Side-chain changes in a nanobody directed at a DUF5753 domain-containing protein

An aspartate ringed by hydrogen-bond partners from the nanobody marks the largely helical site on the target, a DUF5753 domain-containing protein. All structures and outcomes here are computed, and none was measured at the bench.

Target sequence: MRMGVDVVLMQVTQRGTSPKKRRLTTVEFVQDEADLFSGLCVNSSLPMLNRVDPYRTQILTPADMPQFISEVEATCDLVKGQRERDILRKIHELAERCAEAASLELHLQGD

Starting nanobody: QVQLQESGGGLVQPGGSLRLSCAASGTISRKHGMGWYRQAPGKERELVASIHYNNIKIYAESVEGRFTISRDNVKNTLYLQMNSLKPEDTAMYYCRDSFSDSWGQGTQVTVSS

Structure prediction before any mutation:
């Protein structure tokens, strides 16, 4: 069974003063074809990537982005395959967008 | 196009210090990270230290507390200050702009008693 981790940029909307009115809209996503990203996470020695669980969803906020972006960049510099570099570049772009807006989240969606 | 040139390596005794420099000749993207990597004979290339978005720095566990990465934006230069050097730090050291397609020549660091 493939255990990919899709990376989803989410717009978070909270209407009114009620905390229960949180709404999520998908802005853009990167599908983890062939488990490339999940494989890099499982094999990573970097703390944020190594904690990614392919069986769960992990939600990252803009405050998480400086560390996440840094780990994606370091990983991209070490991989030799073009497919791995390409998926990491796409993930990096979503993470940069997440870092620039308080209303965005990056969801690492496992199984 | 950015060309990167490593320098500052050499032979040093255990406990010694070296400062590596990485000079850029061209436009550097400030949106991407830069870093130092090393490769010892018979081993895979590994991250030593990198500096990234919002000045976030990553260090390999084996060098944390001993090495310091910094960037001088006026001189367009990346540095690695290496203190308390150990024989295990012996390797060819490379600097790299993130998402670059190639590696440079590197600079050799040899720590020998």
């Amino acid at each position: 069974m493939r255990m990919g981790v899709d990376v989803v940029l989410m717009q978070v909307t909270q209407r009114g003063t009620s905390p229960k009115k949180r709404r999520l809209t998908t802005v853009e996503f990167v599908q983890d074809e062939a488990d490339l990203f999940s494989g890099l996470c499982v094999n990573s020695s970097l703390p944020m990537l190594n904690r990614v669980d392919p069986y769960r969803t992990q939600i990252l906020t803009p405050a998480d982005m400086p560390q996440f972006i840094s780990e994606v960049e370091a990983t991209c510099d070490l991989v030799k395959g073009q497919r791995e570099r390409d998926i990491l570049r796409k993930i990096h772009e979503l993470a940069e967008r997440c870092a620039e807006a308080a209303s965005l989240e990056l969801h690492l969606q496992g199984d | 196009q950015v060309q990167l040139q490593e320098s500052g390596g050499g032979l040093v005794q255990p406990g010694g210090s070296l400062r590596l420099s990485c000079a850029a000749s061209g436009t550097i993207s400030r949106k991407h990270g830069m870093g130092w990597y090393r490769q010892a004979p018979g081993k895979e290339r590994e991250l030593v230290a990198s500096i990234h978005y919002n000045n976030i720095k990553i260090y390999a566990e084996s060098v944390e507390g001993r090495f310091t990465i910094s960037r001088d934006n006026v001189k367009n230069t990346l540095y690695l200050q290496m203190n308390s050097l150990k024989p295990e730090d012996t390797a060819m050291y490379y600097c790299r702009d993130s998402f670059s397609d190639s590696w440079g020549q590197g600079t050799q660091v040899t720590v020998s008693s």

Numbering is sequential along each chain and follows no antibody scheme. The aspartate, target Asp77, shares a helix with Pro66, Ser70 and Glu73, while a second helical stretch presents Arg85, Arg89 and His92. The binder's CDR2 loop lies against the first, and its CDR3 loop spans both. Each trial modifies the current lead, initially the starting nanobody, and every change refers to the binder.

Trial 1. The change p.Arg96Tyr replaces a CDR3 arginine that forms a salt bridge with target Asp77 but also lies near the like-charged Arg85. The variant ranks worse and cannot be placed reliably on the target. Losing the charge pair probably costs more than relieving the repulsion gains.

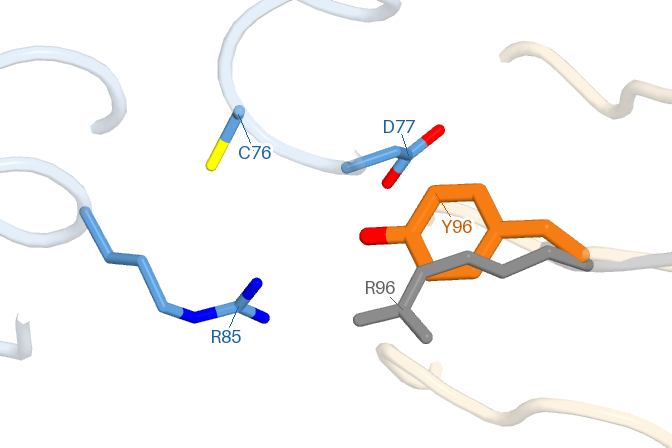
The p.Arg96Tyr variant laid onto the earlier pose, with the old side chain gray, the new one orange and target Cys76, Asp77 and Arg85 blue. Throughout, dashed lines are the polar contacts of just the one model drawn; only those that persist from model to model count as bonds in the text.

Trial 2. In CDR3, p.Ser100Thr adds a methyl group to a residue whose backbone hydrogen-bonds to target Arg85. The ranking is essentially unchanged, so the current lead stays. Thr100 has no persistent contact, and binder Ser98 and Phe99 no longer rest on target Glu73. The contacts do not explain why these losses are tolerated.

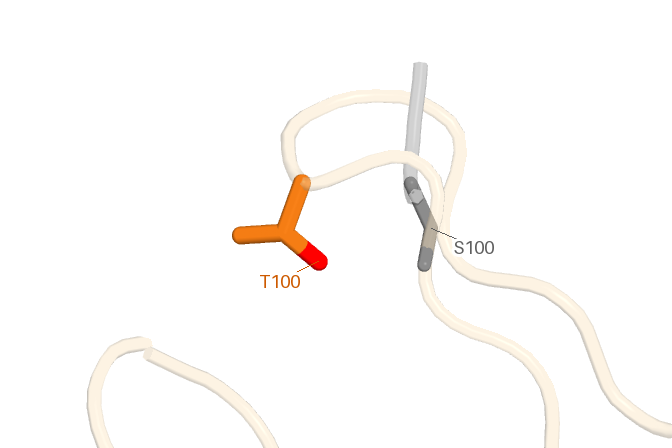
The site of p.Ser100Thr, with the old binder laid onto the new pose.

Trial 3. With p.Asp101Arg, the charge is reversed on the CDR3 residue that pairs with target Arg89. By the model, this design is less likely to bind. No dependable pose emerges, plausibly because a salt bridge gives way to repulsion between arginines.

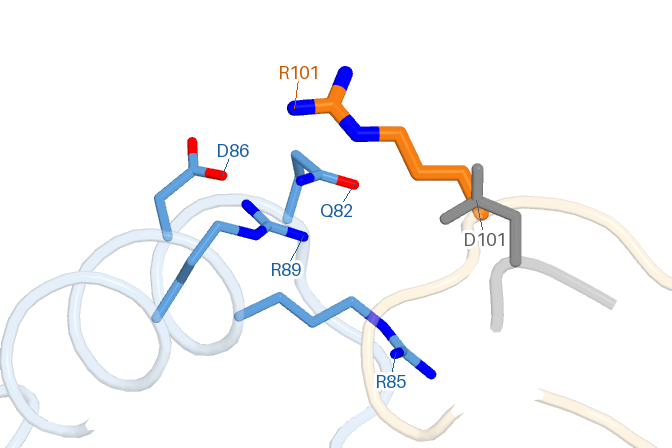
The change p.Asp101Arg beside target Gln82, Arg85, Asp86 and Arg89.

Trial 4. The CDR1 change p.Lys31Arg keeps a positive charge where lysine only grazes target Glu73 and Glu96. It ranks about the same and is not retained. Arg31 gains a salt bridge to target Glu100, but binder Tyr53 and Phe99 lose some packing, which may cancel the benefit.

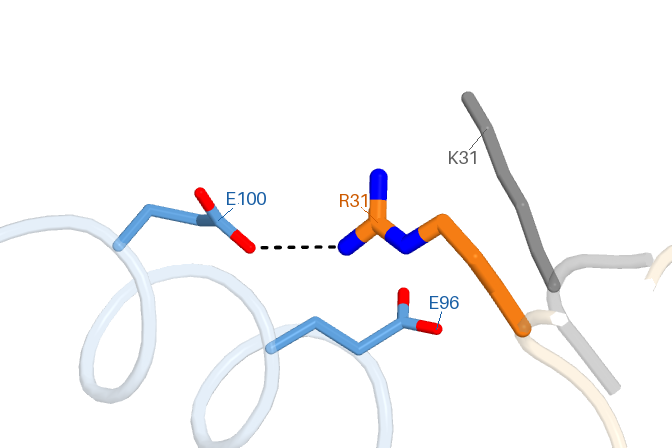
The change p.Lys31Arg with target Glu96 and Glu100.

Trial 5. In CDR2, p.Ile56Pro replaces an isoleucine lying against target Pro66 and Ser70. The design ranks far worse, and its placement is uncertain. Proline restricts the backbone and lacks an amide hydrogen, so it may distort the loop.

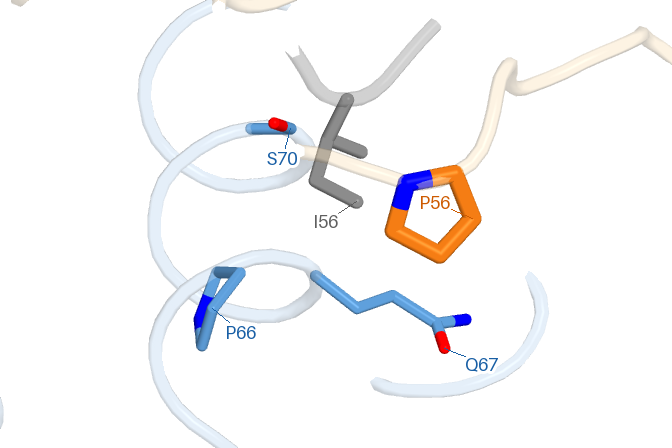
The change p.Ile56Pro near target Pro66, Gln67 and Ser70.

Trial 6. The change p.Phe99Trp enlarges a CDR3 side chain nestled among target Glu73, Cys76, Arg89 and His92, at a residue whose backbone hydrogen-bonds to Asp77 and Arg89. The model finds binding about equally likely, and phenylalanine stays. Trp99 makes no lasting contact, while binder His52 and Tyr53 lose packing. The larger ring may not fit the same niche, although that leaves the level ranking unexplained.

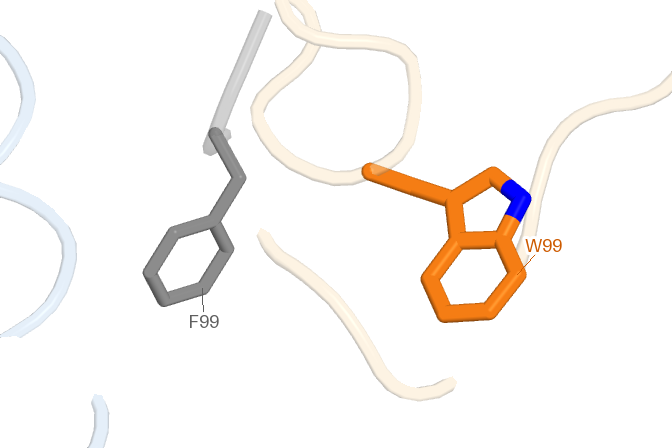
The site of p.Phe99Trp, with the old binder laid onto the new pose.

Trial 7. Next, p.Phe99Tyr adds a hydroxyl to the same ring, which touches target Cys76 and His92. This variant ranks worse and yields no trustworthy pose. The hydroxyl may lack room or a hydrogen-bond partner between the helices.

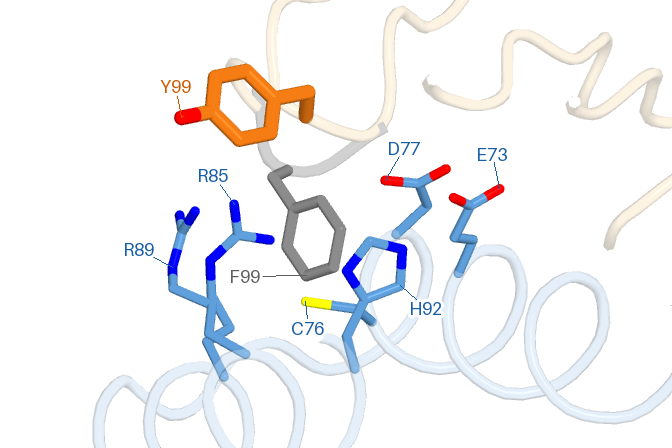
The p.Phe99Tyr variant laid onto the earlier pose, among target Glu73, Cys76, Arg89 and His92.

Trial 8. The change p.Ser98Asn lengthens a CDR3 residue that touches target Glu73 and hydrogen-bonds to Asp77. Binding becomes less likely, by the model. With no reliable structure to inspect, one inference is that the amide is too large to reproduce the close approach of serine's hydroxyl.

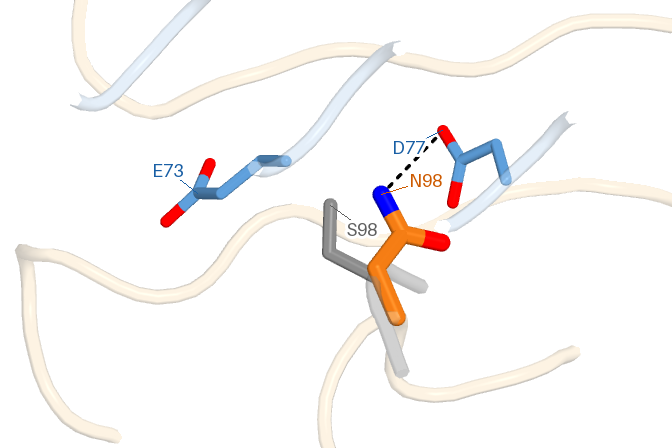
The change p.Ser98Asn beside target Glu73 and Asp77.

Trial 9. With p.Phe99Asp, a short acid replaces the ring that contacts target Glu73, Cys76, Arg89 and His92. The result ranks worse, with no well-defined complex. Aspartate probably gives up nonpolar packing while bringing negative charge close to target Glu73 and Asp77.

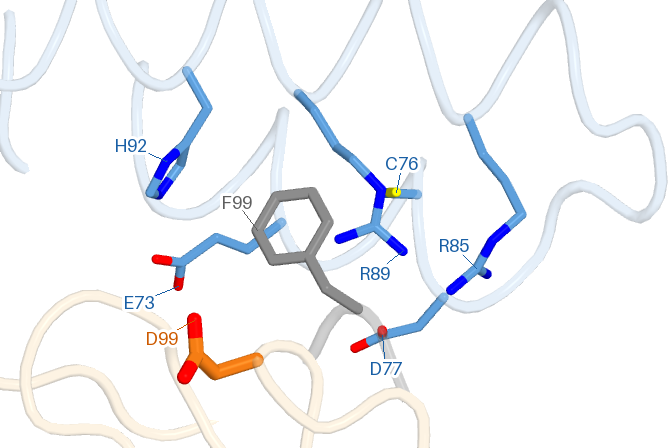
The p.Phe99Asp variant laid onto the earlier pose, near target Glu73, Asp77, Arg89 and His92.

Trial 10. The change p.Phe99Met exchanges that ring for a flexible thioether chain amid the same four target residues. The design ranks far better and becomes the current lead. Met99 keeps all four neighbors and both backbone hydrogen bonds, and binder Arg96 no longer sits close to target Arg85. Since the partners are unchanged, the gain may reflect how methionine, nonpolar yet pliable, adapts to a space that suits rigid rings less well.

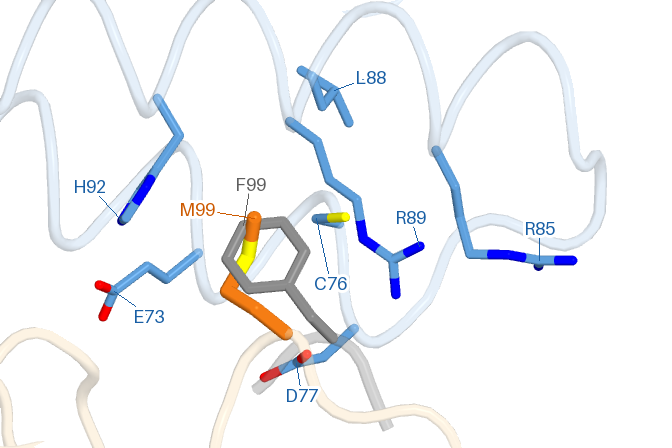
The change p.Phe99Met among target Glu73, Cys76, Leu88, Arg89 and His92.

Trial 11. The combination p.Lys31Arg/p.Ser98Glu/p.Asp101Gly alters the peripheral lysine, the serine bonded to target Asp77 and the aspartate paired with target Arg89. The model rates it far less likely to bind and offers no credible pose. Because p.Lys31Arg alone was neutral earlier, suspicion falls on the added acid near target Glu73 and Asp77 and on the lost salt bridge, though their effects cannot be separated.

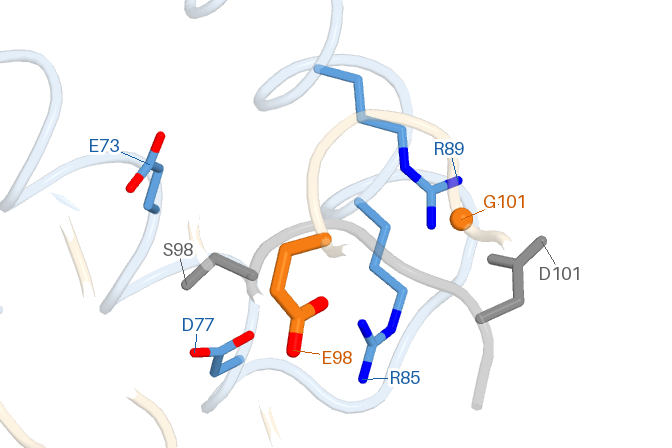
The changes p.Ser98Glu/p.Asp101Gly with target Glu73, Asp77, Arg85 and Arg89.

Trial 12. The change p.Ile56Arg puts a long, charged side chain where isoleucine meets target Pro66 and Ser70. It ranks better and joins Met99 in the current lead. Arg56 merely brushes target Ser70, and the pose shifts. Binder His52 now reaches target Ala74, binder Leu47 settles on target Leu78, and binder Tyr37 trades its earlier contacts for a hydrogen bond to the backbone of target Asp77. The benefit may come from this repositioning more than from any bond made by arginine.

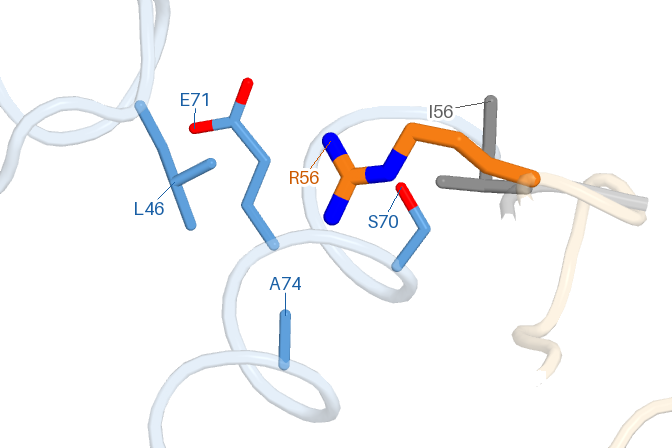
The change p.Ile56Arg, with the old binder laid onto the new pose, near target Leu46, Ser70, Glu71 and Ala74.

Trial 13. In CDR2, p.His52Tyr/p.Asn54Ala/p.Asn55Gly replaces a histidine that contacts target Ser70, Glu73 and Ala74 and hydrogen-bonds to Asp77. Binder Asn54 only skims target Pro66, and binder Asn55 has no regular partner. The variant ranks far worse and cannot be positioned with confidence. The loop's shape may be disturbed, but no single change can be blamed.

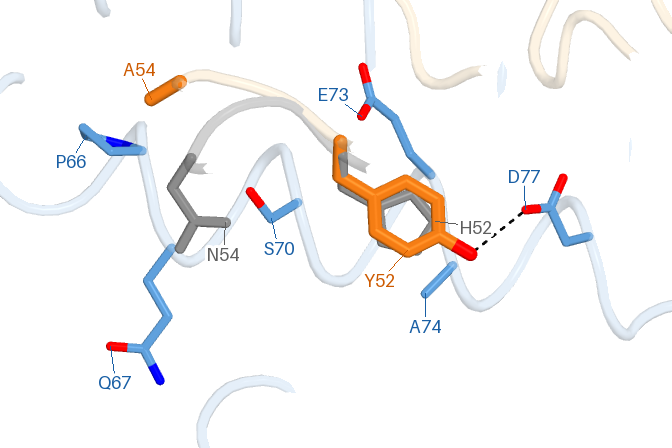
The changes p.His52Tyr/p.Asn54Ala facing target Pro66, Ser70, Glu73, Ala74 and Asp77.

Trial 14. The set p.His52Tyr/p.Asn55Gly/p.Ser98Thr repeats two of those changes and alters the serine that touches target Glu73, Asp77 and Arg85. By the model it is far more likely to bind, and all three changes enter the current lead. Tyr52 lies along target Ser70, Glu73, Ala74 and Asp77, hydrogen-bonding to the last, as binder Tyr37 and Ser50 now also do. Thr98 loses the bond to Asp77 but keeps the other contacts, and Gly55 has none. The retained binder Asn54 gains a backbone hydrogen bond to target Ser70. The contrast with trial 13 suggests that keeping Asn54, adding Thr98 or both matter.

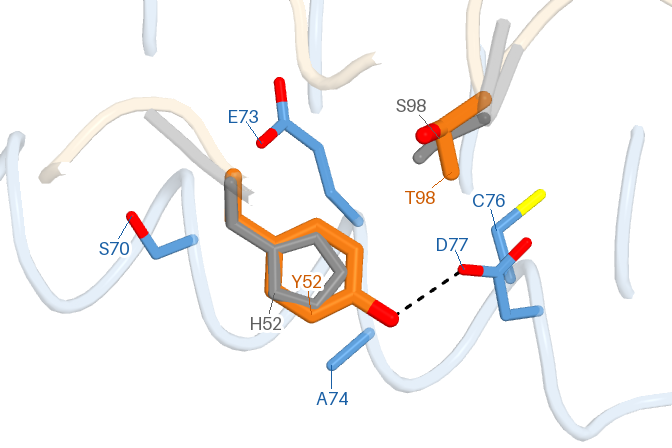
The changes p.His52Tyr/p.Ser98Thr facing target Ser70, Glu73, Ala74, Cys76 and Asp77.

Trial 15. With p.Tyr53Lys/p.Arg96Gln/p.Met99Glu, the binder exchanges a ring resting on target Pro66 and Ile69, an arginine again near target Arg85, and the methionine that now also reaches target Leu88. The design ranks far worse, with no settled pose. Placing charges at two packing positions is a likely cause, although the changes are not tested separately.

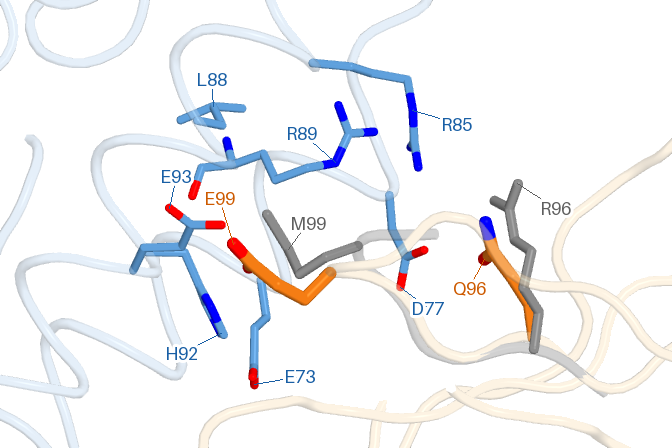
The changes p.Arg96Gln/p.Met99Glu laid onto the earlier pose, near target Glu73, Asp77, Arg85, Leu88 and Arg89.

Trial 16. The combination p.Tyr53Phe/p.Arg56His/p.Thr98Tyr alters the ring on target Pro66 and Ile69, an arginine in glancing contact with target Leu46, and the threonine against target Glu73. Binding is far less likely, by the model, and the arrangement is unresolved. Crowding by Tyr98 would fit the earlier results with larger residues there, but the other changes may contribute.

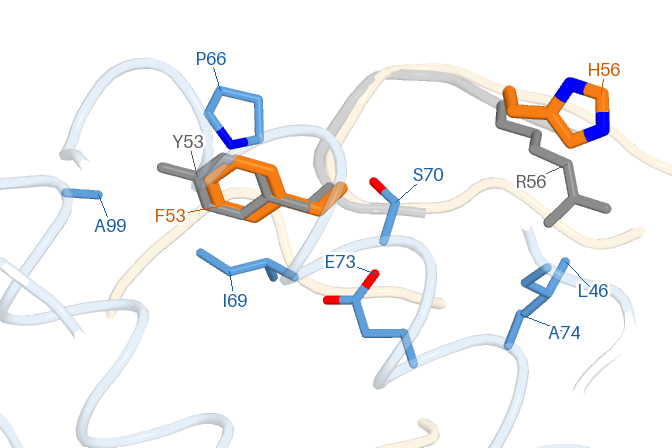
The changes p.Tyr53Phe/p.Arg56His near target Leu46, Pro66, Ile69, Ser70 and Glu73.

The best design overall comes from trial 14 and carries p.His52Tyr/p.Asn55Gly/p.Ile56Arg/p.Ser98Thr/p.Phe99Met. It ranks far better than the starting nanobody, and its interface is predicted with confidence.

Final nanobody: QVQLQESGGGLVQPGGSLRLSCAASGTISRKHGMGWYRQAPGKERELVASIYYNGRKIYAESVEGRFTISRDNVKNTLYLQMNSLKPEDTAMYYCRDTMSDSWGQGTQVTVSS

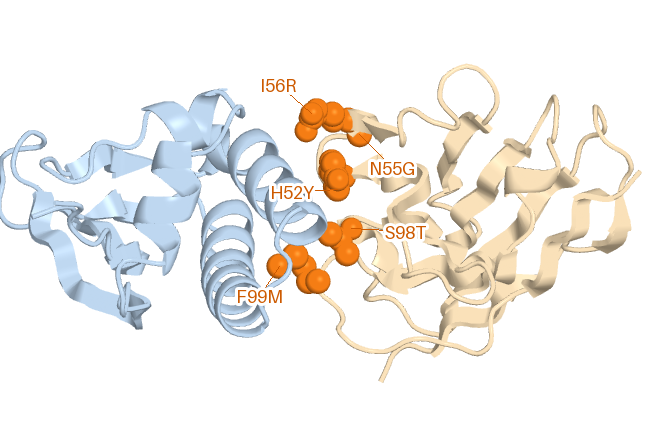
The whole final complex, with the target pale blue, the binder pale orange and side chains that differ from the start as orange spheres.

The predictions favor a flexible, nonpolar side chain at binder position 99, where methionine fits among target Glu73, Cys76, Leu88, Arg89 and His92 and gives the largest gain from a single change. They also favor hydrogen-bond donors around target Asp77, supplied by binder Tyr37, Ser50 and Tyr52, although Tyr52 is tested only in combination. Binder Tyr53 covers target Pro66 and Ile69, and binder Asn54 bonds to target Ser70. In CDR3, a small hydroxyl-bearing residue suits position 98, and an acid at 101 complements target Arg85 and Arg89. At binder position 56, arginine is preferred to isoleucine despite little direct contact.

The predictions disfavor proline at binder position 56, tyrosine at 96, asparagine at 98, tyrosine or aspartate at 99, and arginine at 101. The combined changes argue, less directly, against bulky or acidic residues at 98 and against charges at the packing positions 53 and 99.